User: What chemical problem does this site on the bacterial Ubiquitin Mut7-C domain-containing protein pose for an antibody?

Model: It mixes nonpolar side chains, acidic residues and exposed backbone. A binder must cover the greasy parts while giving the polar groups it buries hydrogen-bond partners to replace water. The structures and the direction of every binding change here come from computation, with no measurement to confirm them.

User: The target is: MINVTVKLSADLRRYRPALKIDESLPLSVPEETTLLELLSGILQIPAHAIAIPIVNGVKCKLNQKLAEGDQVAFWPPMAGG

The starting antibody Fv is: VH: QVQLVQSGAEVKKPGSSVKVSCKASGGTSSIGMLSWVRQAPGQGLEWMGWITSSDGDTNYAQKFQGRVIITADESSNTAYMELNSLKSEDTAVYYCAKGLLTPDPSSGIYYFTWGAIWGQGTMVTVSS VL: DIVLTQTPLSLPVSLGDQASISCRSSQSLLSSNGNSYLHWYLQKPGQSPKLLIYKASNRASGVPDRFSGSGSGTDFTLKISRVEAEDLGVYFCSQGRSRKSLTFGAGTKLELK

Co-folded model of the target and the binder:
């Protein structure tokens, strides 16, 4: 098991309505968990709801494996760009 | 909260196939990670396999490898388990099950707890 | 493969009795963070299993405090301080250390004498 933290930005907080603005969700997940498994499997958020996955301040691919202490942020698509 | 609702009971002949559905409703629009577990009459629980709905990645128990196909349709929030080449020994109640994030009261850390939510079960009877 | 061995397989009780059910794992379920990933389920007659205890000792939502779980690593115990009629059924332990394979104990039937 590894420990990570997750921020859900903007409208993504609807998937965790008890989560306060700017509050991080501390999680313990299995080793070898990918960002996609975290998002859709564990957090149960559809992948199409995410435009920008960020790990430790860096935009990442969803197939990236998580590491101990990773700080994950998910951002939704922006309207009208 | 999330609920898992399964398709109805089925009566099948040996050699045929069955496909059981499991629909997730409430709480989320994603199935996530979901297992299938069966229970023959008067017997214990037997894990069959699981799926990650987002990429369709599956892992099957060795006993069922080659006979079971687990799929998911994210657009309908429905998972499926198909069991082929049915035998009388396959008579069982078939369950779908998924996990939830649960907090540890002492640390405040959330843990993914497998088997937190179960469907109502689908009886599949295989008889000649 | 992780094998879970439950004892006893049948536990006859009178209402109000204390009950104790054991689950032994062939491999340690303890992770580096100090948690043991052993879960307990109750299956009442004609119903699906319901989560009772997660991570050895944590009661699931709505589970009365007469249920307690203990143990770490390979040896785990579920206790019921005063058995009530609604507690009758089959108790299963399950390991959740790995999402790649799940295993269950054979079950312990809690039934009236």
């Amino acid at each position: 098991m590894i420990n990570v933290t997750v921020k859900l930005s903007a409208d993504l907080r609807r998937y965790r309505p008890a989560l306060k603005i700017d509050e991080s969700l501390p999680l313990s997940v299995p080793e070898e968990t990918t960002l996609l498994e975290l998002l859709s499997g564990i957090l149960q958020i559809p992948a199409h709801a995410i435009a920008i996955p960020i790990v430790n301040g860096v935009k990442c691919k969803l197939n990236q494996k998580l590491a101990e202490g990773d700080q994950v942020a998910f951002w939704p698509p922006m309207a009208g760009g | 909260q999330v609920q898992l609702v399964q398709s109805g009971a089925e009566v099948k002949k040996p050699g045929s196939s069955v496909k059981v559905s499991c629909k997730a409703s409430g709480g989320t629009s994603s199935i996530g990670m979901l297992s299938w577990v069966r229970q023959a009459p008067g017997q214990g629980l037997e894990w069959m396999g699981w799926i990650t709905s987002s990429d369709g990645d599956t892992n099957y128990a060795q006993k069922f490898q080659g006979r079971v196909i687990i799929t998911a349709d994210e657009s309908s929030n429905t998972a499926y388990m198909e069991l082929n080449s049915l035998k009388s020994e396959d008579t069982a109640v078939y369950y779908c099950a998924k996990g939830l994030l649960t907090p540890d009261p002492s640390s405040g850390i959330y843990y993914f707890t497998w088997g937190a939510i179960w469907g109502q079960g689908t009886m599949v009877t295989v008889s000649s | 493969d992780i094998v879970l061995t439950q004892t006893p397989l049948s536990l006859p009780v009178s209402l109000g009795d204390q009950a104790s059910i054991s689950c032994r794992s062939s491999q340690s379920l303890l992770s580096s963070n100090g948690n043991s990933y052993l879960h307990w389920y109750l299956q009442k007659p004609g119903q699906s299993p319901k989560l009772l205890i997660y991570k050895a000792s944590n009661r699931a939502s709505g589970v009365p405090d007469r249920f307690s779980g203990s143990g770490s690593g390979t040896d785990f115990t579920l206790k019921i301080s005063r058995v009530e009629a609604e507690d009758l059924g089959v108790y299963f332990c399950s390991q959740g250390r790995s999402r790649k394979s799940l295993t269950f104990g054979a079950g312990t039937k809690l039934e009236l004498k």

Numbering runs sequentially along each chain, and each round modifies the template, the best design so far. What do heavy S30->N and heavy W114->R do?

Model: Predicted binding is improved, and both enter the template. In CDR-H1, heavy N30 rests against target Q44, as serine did, while position 114 makes no lasting contact either way. Heavy M33 gains a backbone hydrogen bond with target G41. Neither change can be credited alone.

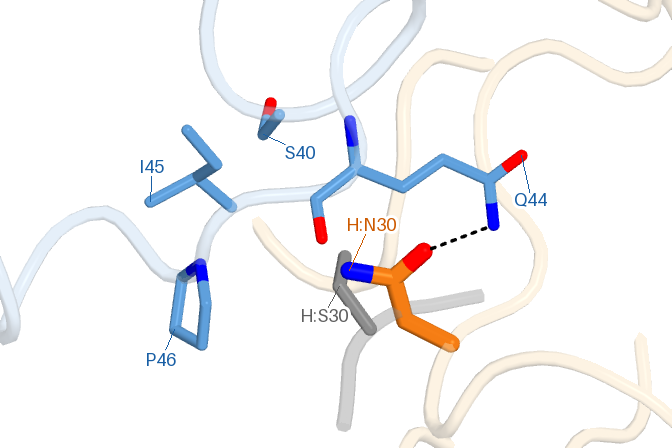
Heavy S30->N near target Q44, with the old side chain gray, the new one orange and target residues blue. Here and below, any dashes link polar atoms that lie close in one sampled model; some don't hold up in repeat predictions, and the text doesn't count them.

User: What about light S32->R with light G96->S?

Model: They are predicted to impair binding severely. Light S32 has no stable contact and light G96 only grazes target M1. The variant cannot be placed reliably, so the cause is unclear.

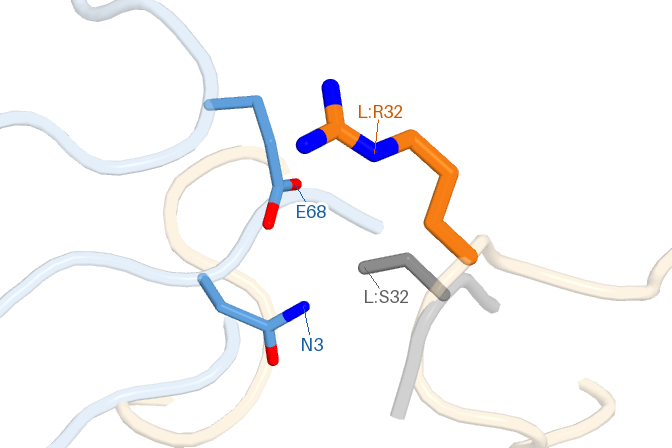
Light S32->R, overlaid on the template's pose near target N3 and E68.

User: And heavy M33->L with heavy D55->Y?

Model: This pair is expected to hurt badly. In the template, heavy M33 lies against target E37 and G41, and heavy D55 against target L36. No trustworthy pose emerges to show which change is responsible.

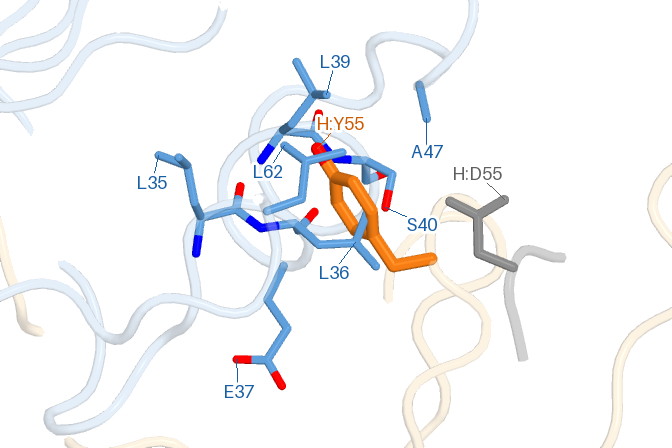
Heavy D55->Y, overlaid on the template's pose near target L36, S40 and A47.

User: How does light R99->I fare?

Model: Predicted binding is greatly improved, so it joins the template. This CDR-L3 arginine forms a salt bridge with target E37. Isoleucine gives that up but keeps the backbone hydrogen bond with target E31 and nestles against target P30, E32 and T33. Close nonpolar contact probably outweighs a charge pair that competes with water.

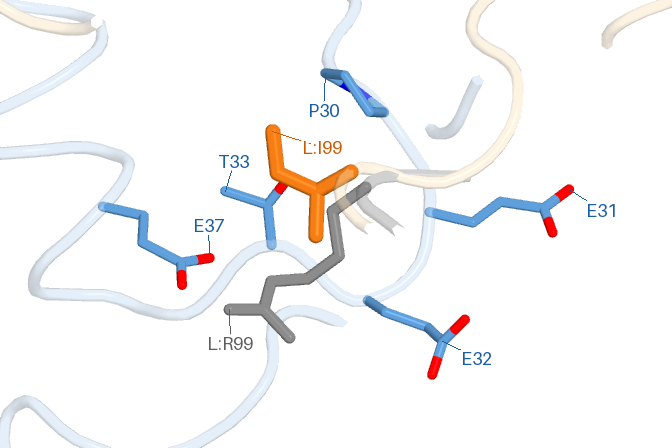
Light R99->I beside target P30, E32, T33 and E37.

User: What follows from heavy G32->T and heavy S54->L?

Model: They are predicted to be strongly deleterious. Both positions only skim the target around S40, before and after. The pose shifts, however, and heavy M33 loses its hydrogen bond with target G41. The added bulk may not fit beside this helix.

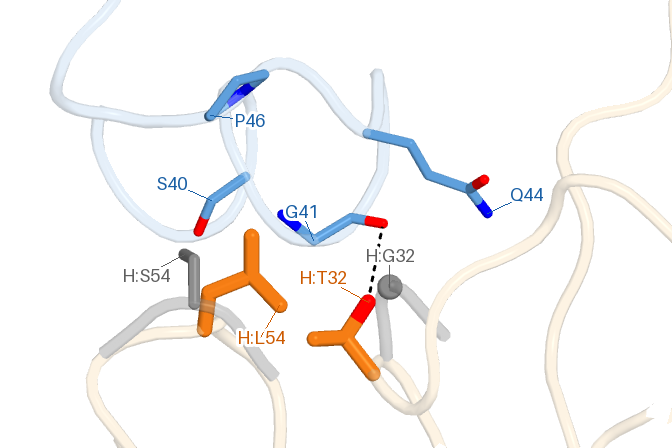
Heavy G32->T and S54->L near target S40, G41 and Q44.

User: What about light I99->A?

Model: Predicted binding is reduced. Alanine retains the backbone bond with target E31 but loses the contacts with target P30, E32 and T33, suggesting that isoleucine's side chain itself contributes.

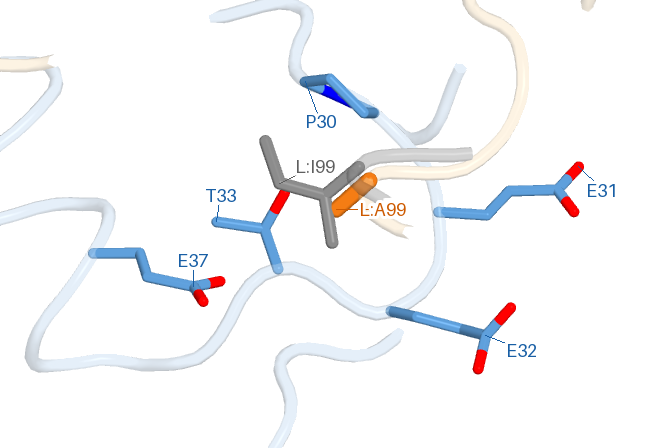
Light I99->A beside target P30, E32 and T33.

User: And heavy Y111->D with light N33->S?

Model: A large loss of binding is predicted, with no dependable pose. In the template, heavy Y111 brushes target S28 and light N33 hydrogen-bonds to target N3. Serine may be too short, or aspartate unwelcome near an acidic surface.

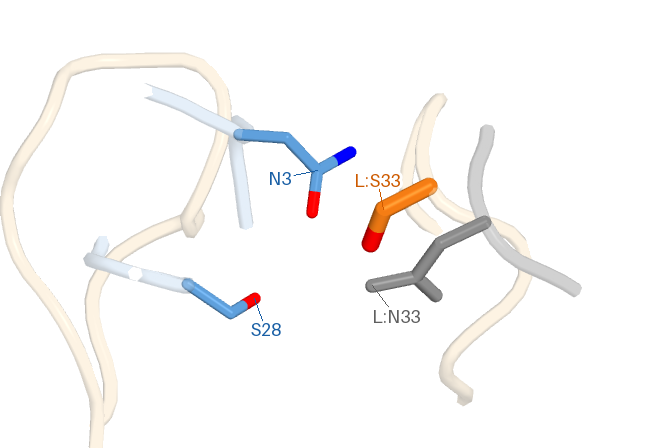
Light N33->S, overlaid on the template's pose near target N3 and S28.

User: What do heavy M33->Y and light I99->F do?

Model: Together they are expected to hurt. Heavy Y33 preserves methionine's contacts with target G41. Light F99 still meets target P30, but trades target E32 and T33 for E37 and I42 and loses the backbone bond with target E31. The ring may be the wrong shape.

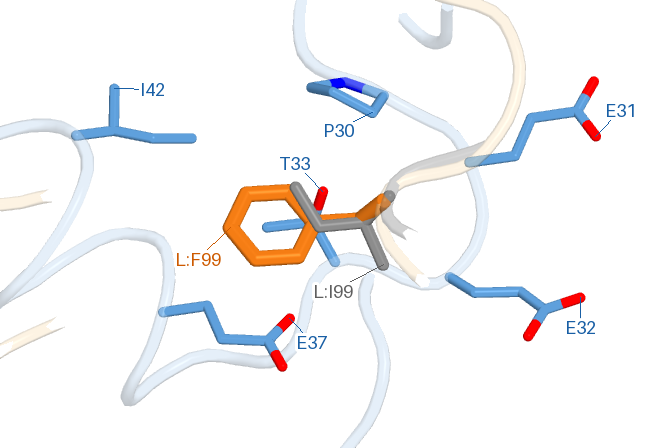
Light I99->F among target P30, E31, E37 and I42.

User: How about heavy M33->L with light Y37->D?

Model: The pair is predicted to be beneficial, and both are carried forward. Heavy L33 keeps the contacts with target G41. In CDR-L1, light Y37 touches target M1 and hydrogen-bonds to target S28; aspartate bonds to the M1 backbone instead. Heavy T52 also gains a hydrogen bond to target S40. Credit cannot be divided, but leucine's acceptance here casts suspicion on heavy D55->Y in the third round.

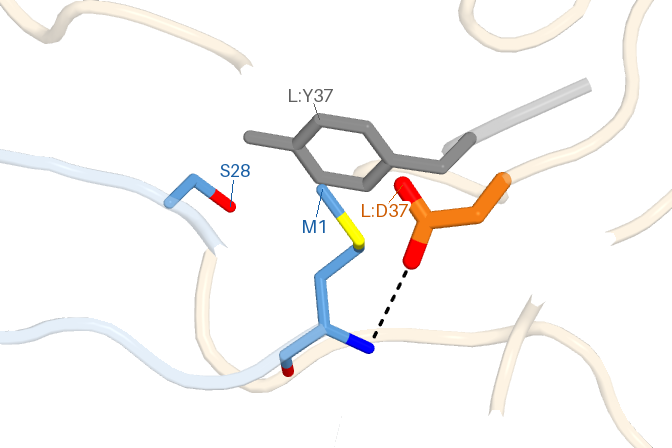
Light Y37->D near target M1 and S28.

User: What happens with light R97->M and light I99->G?

Model: Predicted binding is sharply reduced. Light R97 holds target E31 through a salt bridge and a backbone bond, and methionine keeps neither. Glycine loses isoleucine's backbone bond and hardly reaches target P30. Much of CDR-L3's grip disappears.

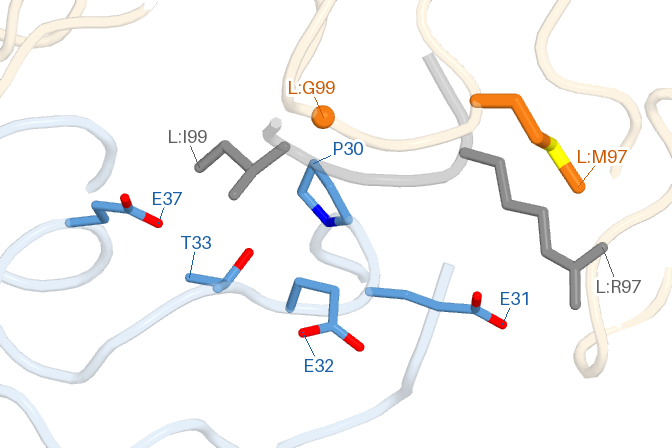
Light I99->G and R97->M along target P30 to T33.

User: And heavy D55->W with heavy Y111->V?

Model: These are predicted to impair binding. In the current template, heavy D55 of CDR-H2 hydrogen-bonds to target H48 and the backbone of A47 and H48. Tryptophan merely leans on A47, while valine largely loses tyrosine's contact with target S28. Either loss could matter.

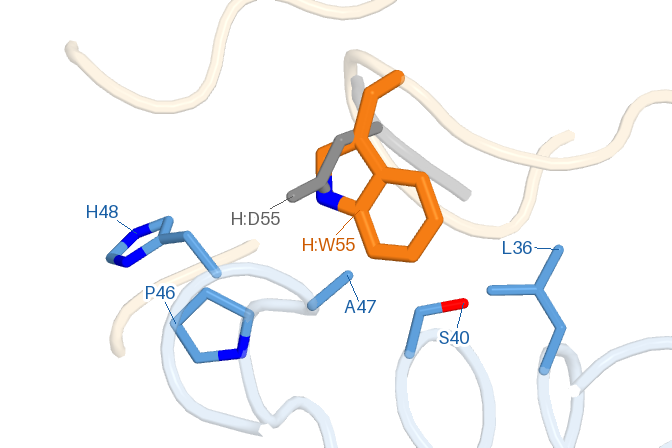
Heavy D55->W near target A47 and H48.

User: What about heavy N30->S and light I99->S?

Model: The combination is predicted to be deleterious. Heavy S30 lacks the hydrogen bonds that asparagine now makes with target Q44. Light S99 gains bonds to target E37 and the E32 backbone but sheds isoleucine's packing. The new bonds apparently do not repay the combined losses.

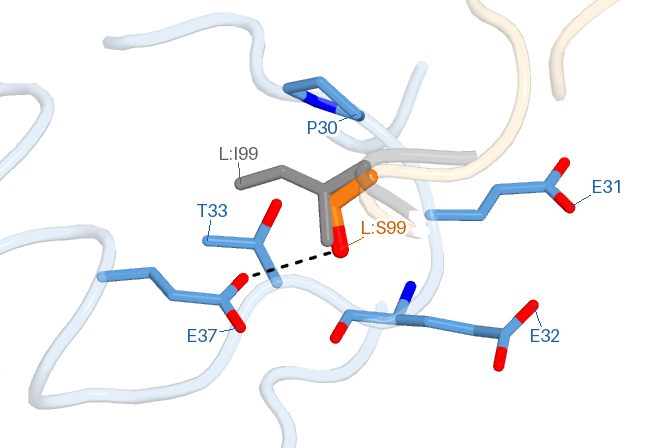
Light I99->S beside target E31, E32 and E37.

User: What does light D37->S do?

Model: Predicted binding is essentially unchanged, and the template keeps aspartate. Serine still touches target M1 but drops the hydrogen bond to its backbone, so neither that bond nor the charge seems essential.

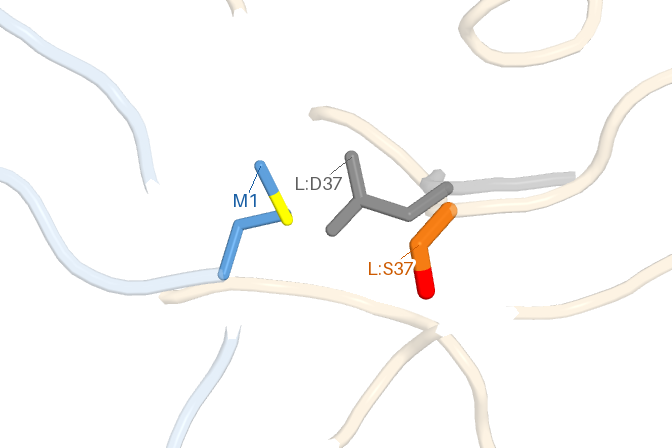
Light D37->S beside target M1.

User: How do heavy S53->N and light I99->H fare?

Model: They are expected to hurt. Heavy N53 makes fuller contact with target S40 than serine, but heavy T52 loses its bond there. Light H99 hydrogen-bonds to target E37 while giving up target T33 and the backbone bond with E31. As with phenylalanine, a ring may fit poorly.

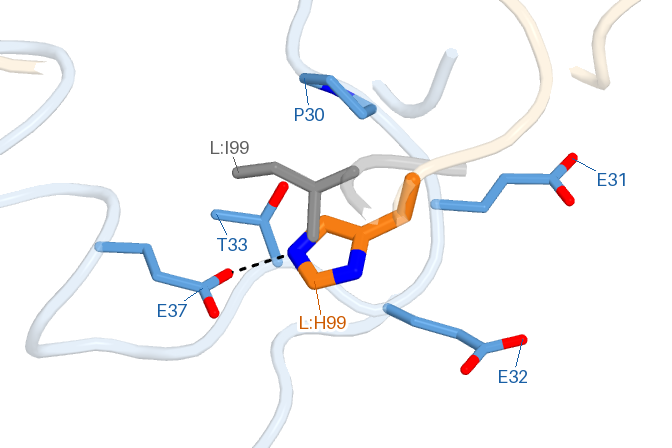
Light I99->H among target P30, E32 and E37.

User: And heavy N30->I with light S31->T?

Model: Predicted binding is reduced. Heavy I30 loses asparagine's hold on target Q44, although neighboring heavy I31 picks up contacts with target Q44 and P46. Light T31 touches target M1 just as serine does, so the lost hydrogen bonds are the likelier cause.

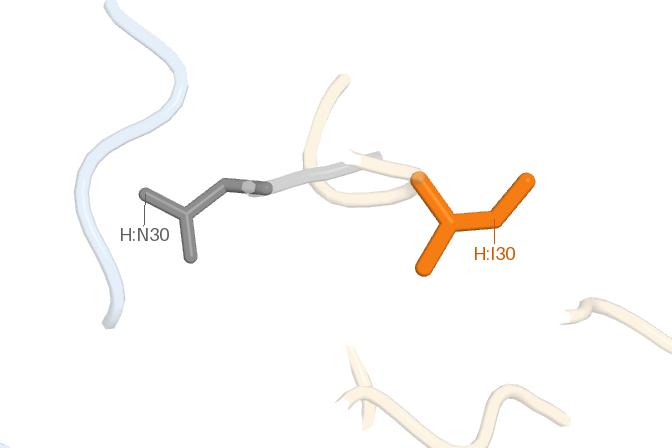
Heavy N30->I, with the old binder overlaid on the new pose and no target residue close enough to draw.

User: What about heavy Y110->R?

Model: It is predicted to impair binding greatly. In CDR-H3, arginine keeps tyrosine's backbone bonds with target P26 and S28 and still meets target L25 and L27, so the local contacts do not explain the drop. A charge may suit those leucines less than an aromatic ring does. Farther away, heavy D55 loses its bonds to target A47 and H48.

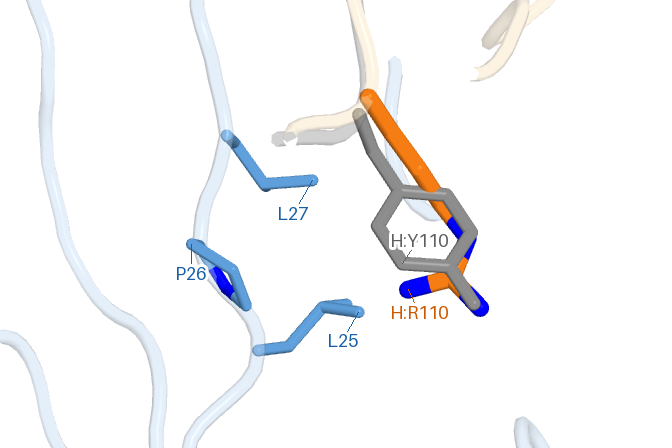
Heavy Y110->R against target L25, P26 and L27.

User: Which design is best overall?

Model: The template from the ninth round, carrying heavy S30->N, M33->L and W114->R with light Y37->D and R99->I. Its interface is modelled with confidence, and its predicted binding is greatly improved over the start.

Its sequence is: VH: QVQLVQSGAEVKKPGSSVKVSCKASGGTSNIGLLSWVRQAPGQGLEWMGWITSSDGDTNYAQKFQGRVIITADESSNTAYMELNSLKSEDTAVYYCAKGLLTPDPSSGIYYFTRGAIWGQGTMVTVSS VL: DIVLTQTPLSLPVSLGDQASISCRSSQSLLSSNGNSDLHWYLQKPGQSPKLLIYKASNRASGVPDRFSGSGSGTDFTLKISRVEAEDLGVYFCSQGRSIKSLTFGAGTKLELK

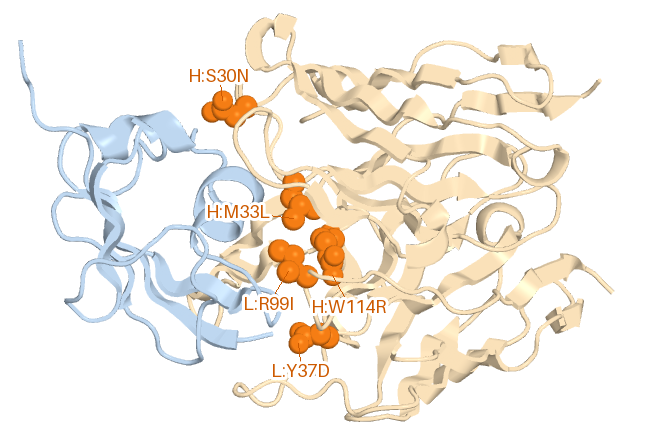
The final complex, with the target pale blue, the binder pale orange and side chains that differ from the start as orange spheres.

User: So what does this target want from a binder?

Model: The predictions favor a CDR-H3 that pairs with the backbone of target P26 and S28, with aromatic heavy Y110 over target L25 and L27, and heavy L101 and F112 covering target I42. At light 99, they favor a medium-sized, branched nonpolar side chain against target P30, E32 and T33. Single changes support heavy Y110 and light I99 most directly.

Paired changes suggest, less firmly, keeping the surrounding polar partners: light R97 for target E31, light N33 for target N3, heavy N30 for target Q44, and heavy D55 for target A47 and H48. Light 37 accepts either aspartate or serine.

The predictions argue against arginine at heavy 110 or light 99 and against shrinking light 99. More tentatively, they disfavor rings at light 99 or heavy 55 and added bulk beside target S40 and G41.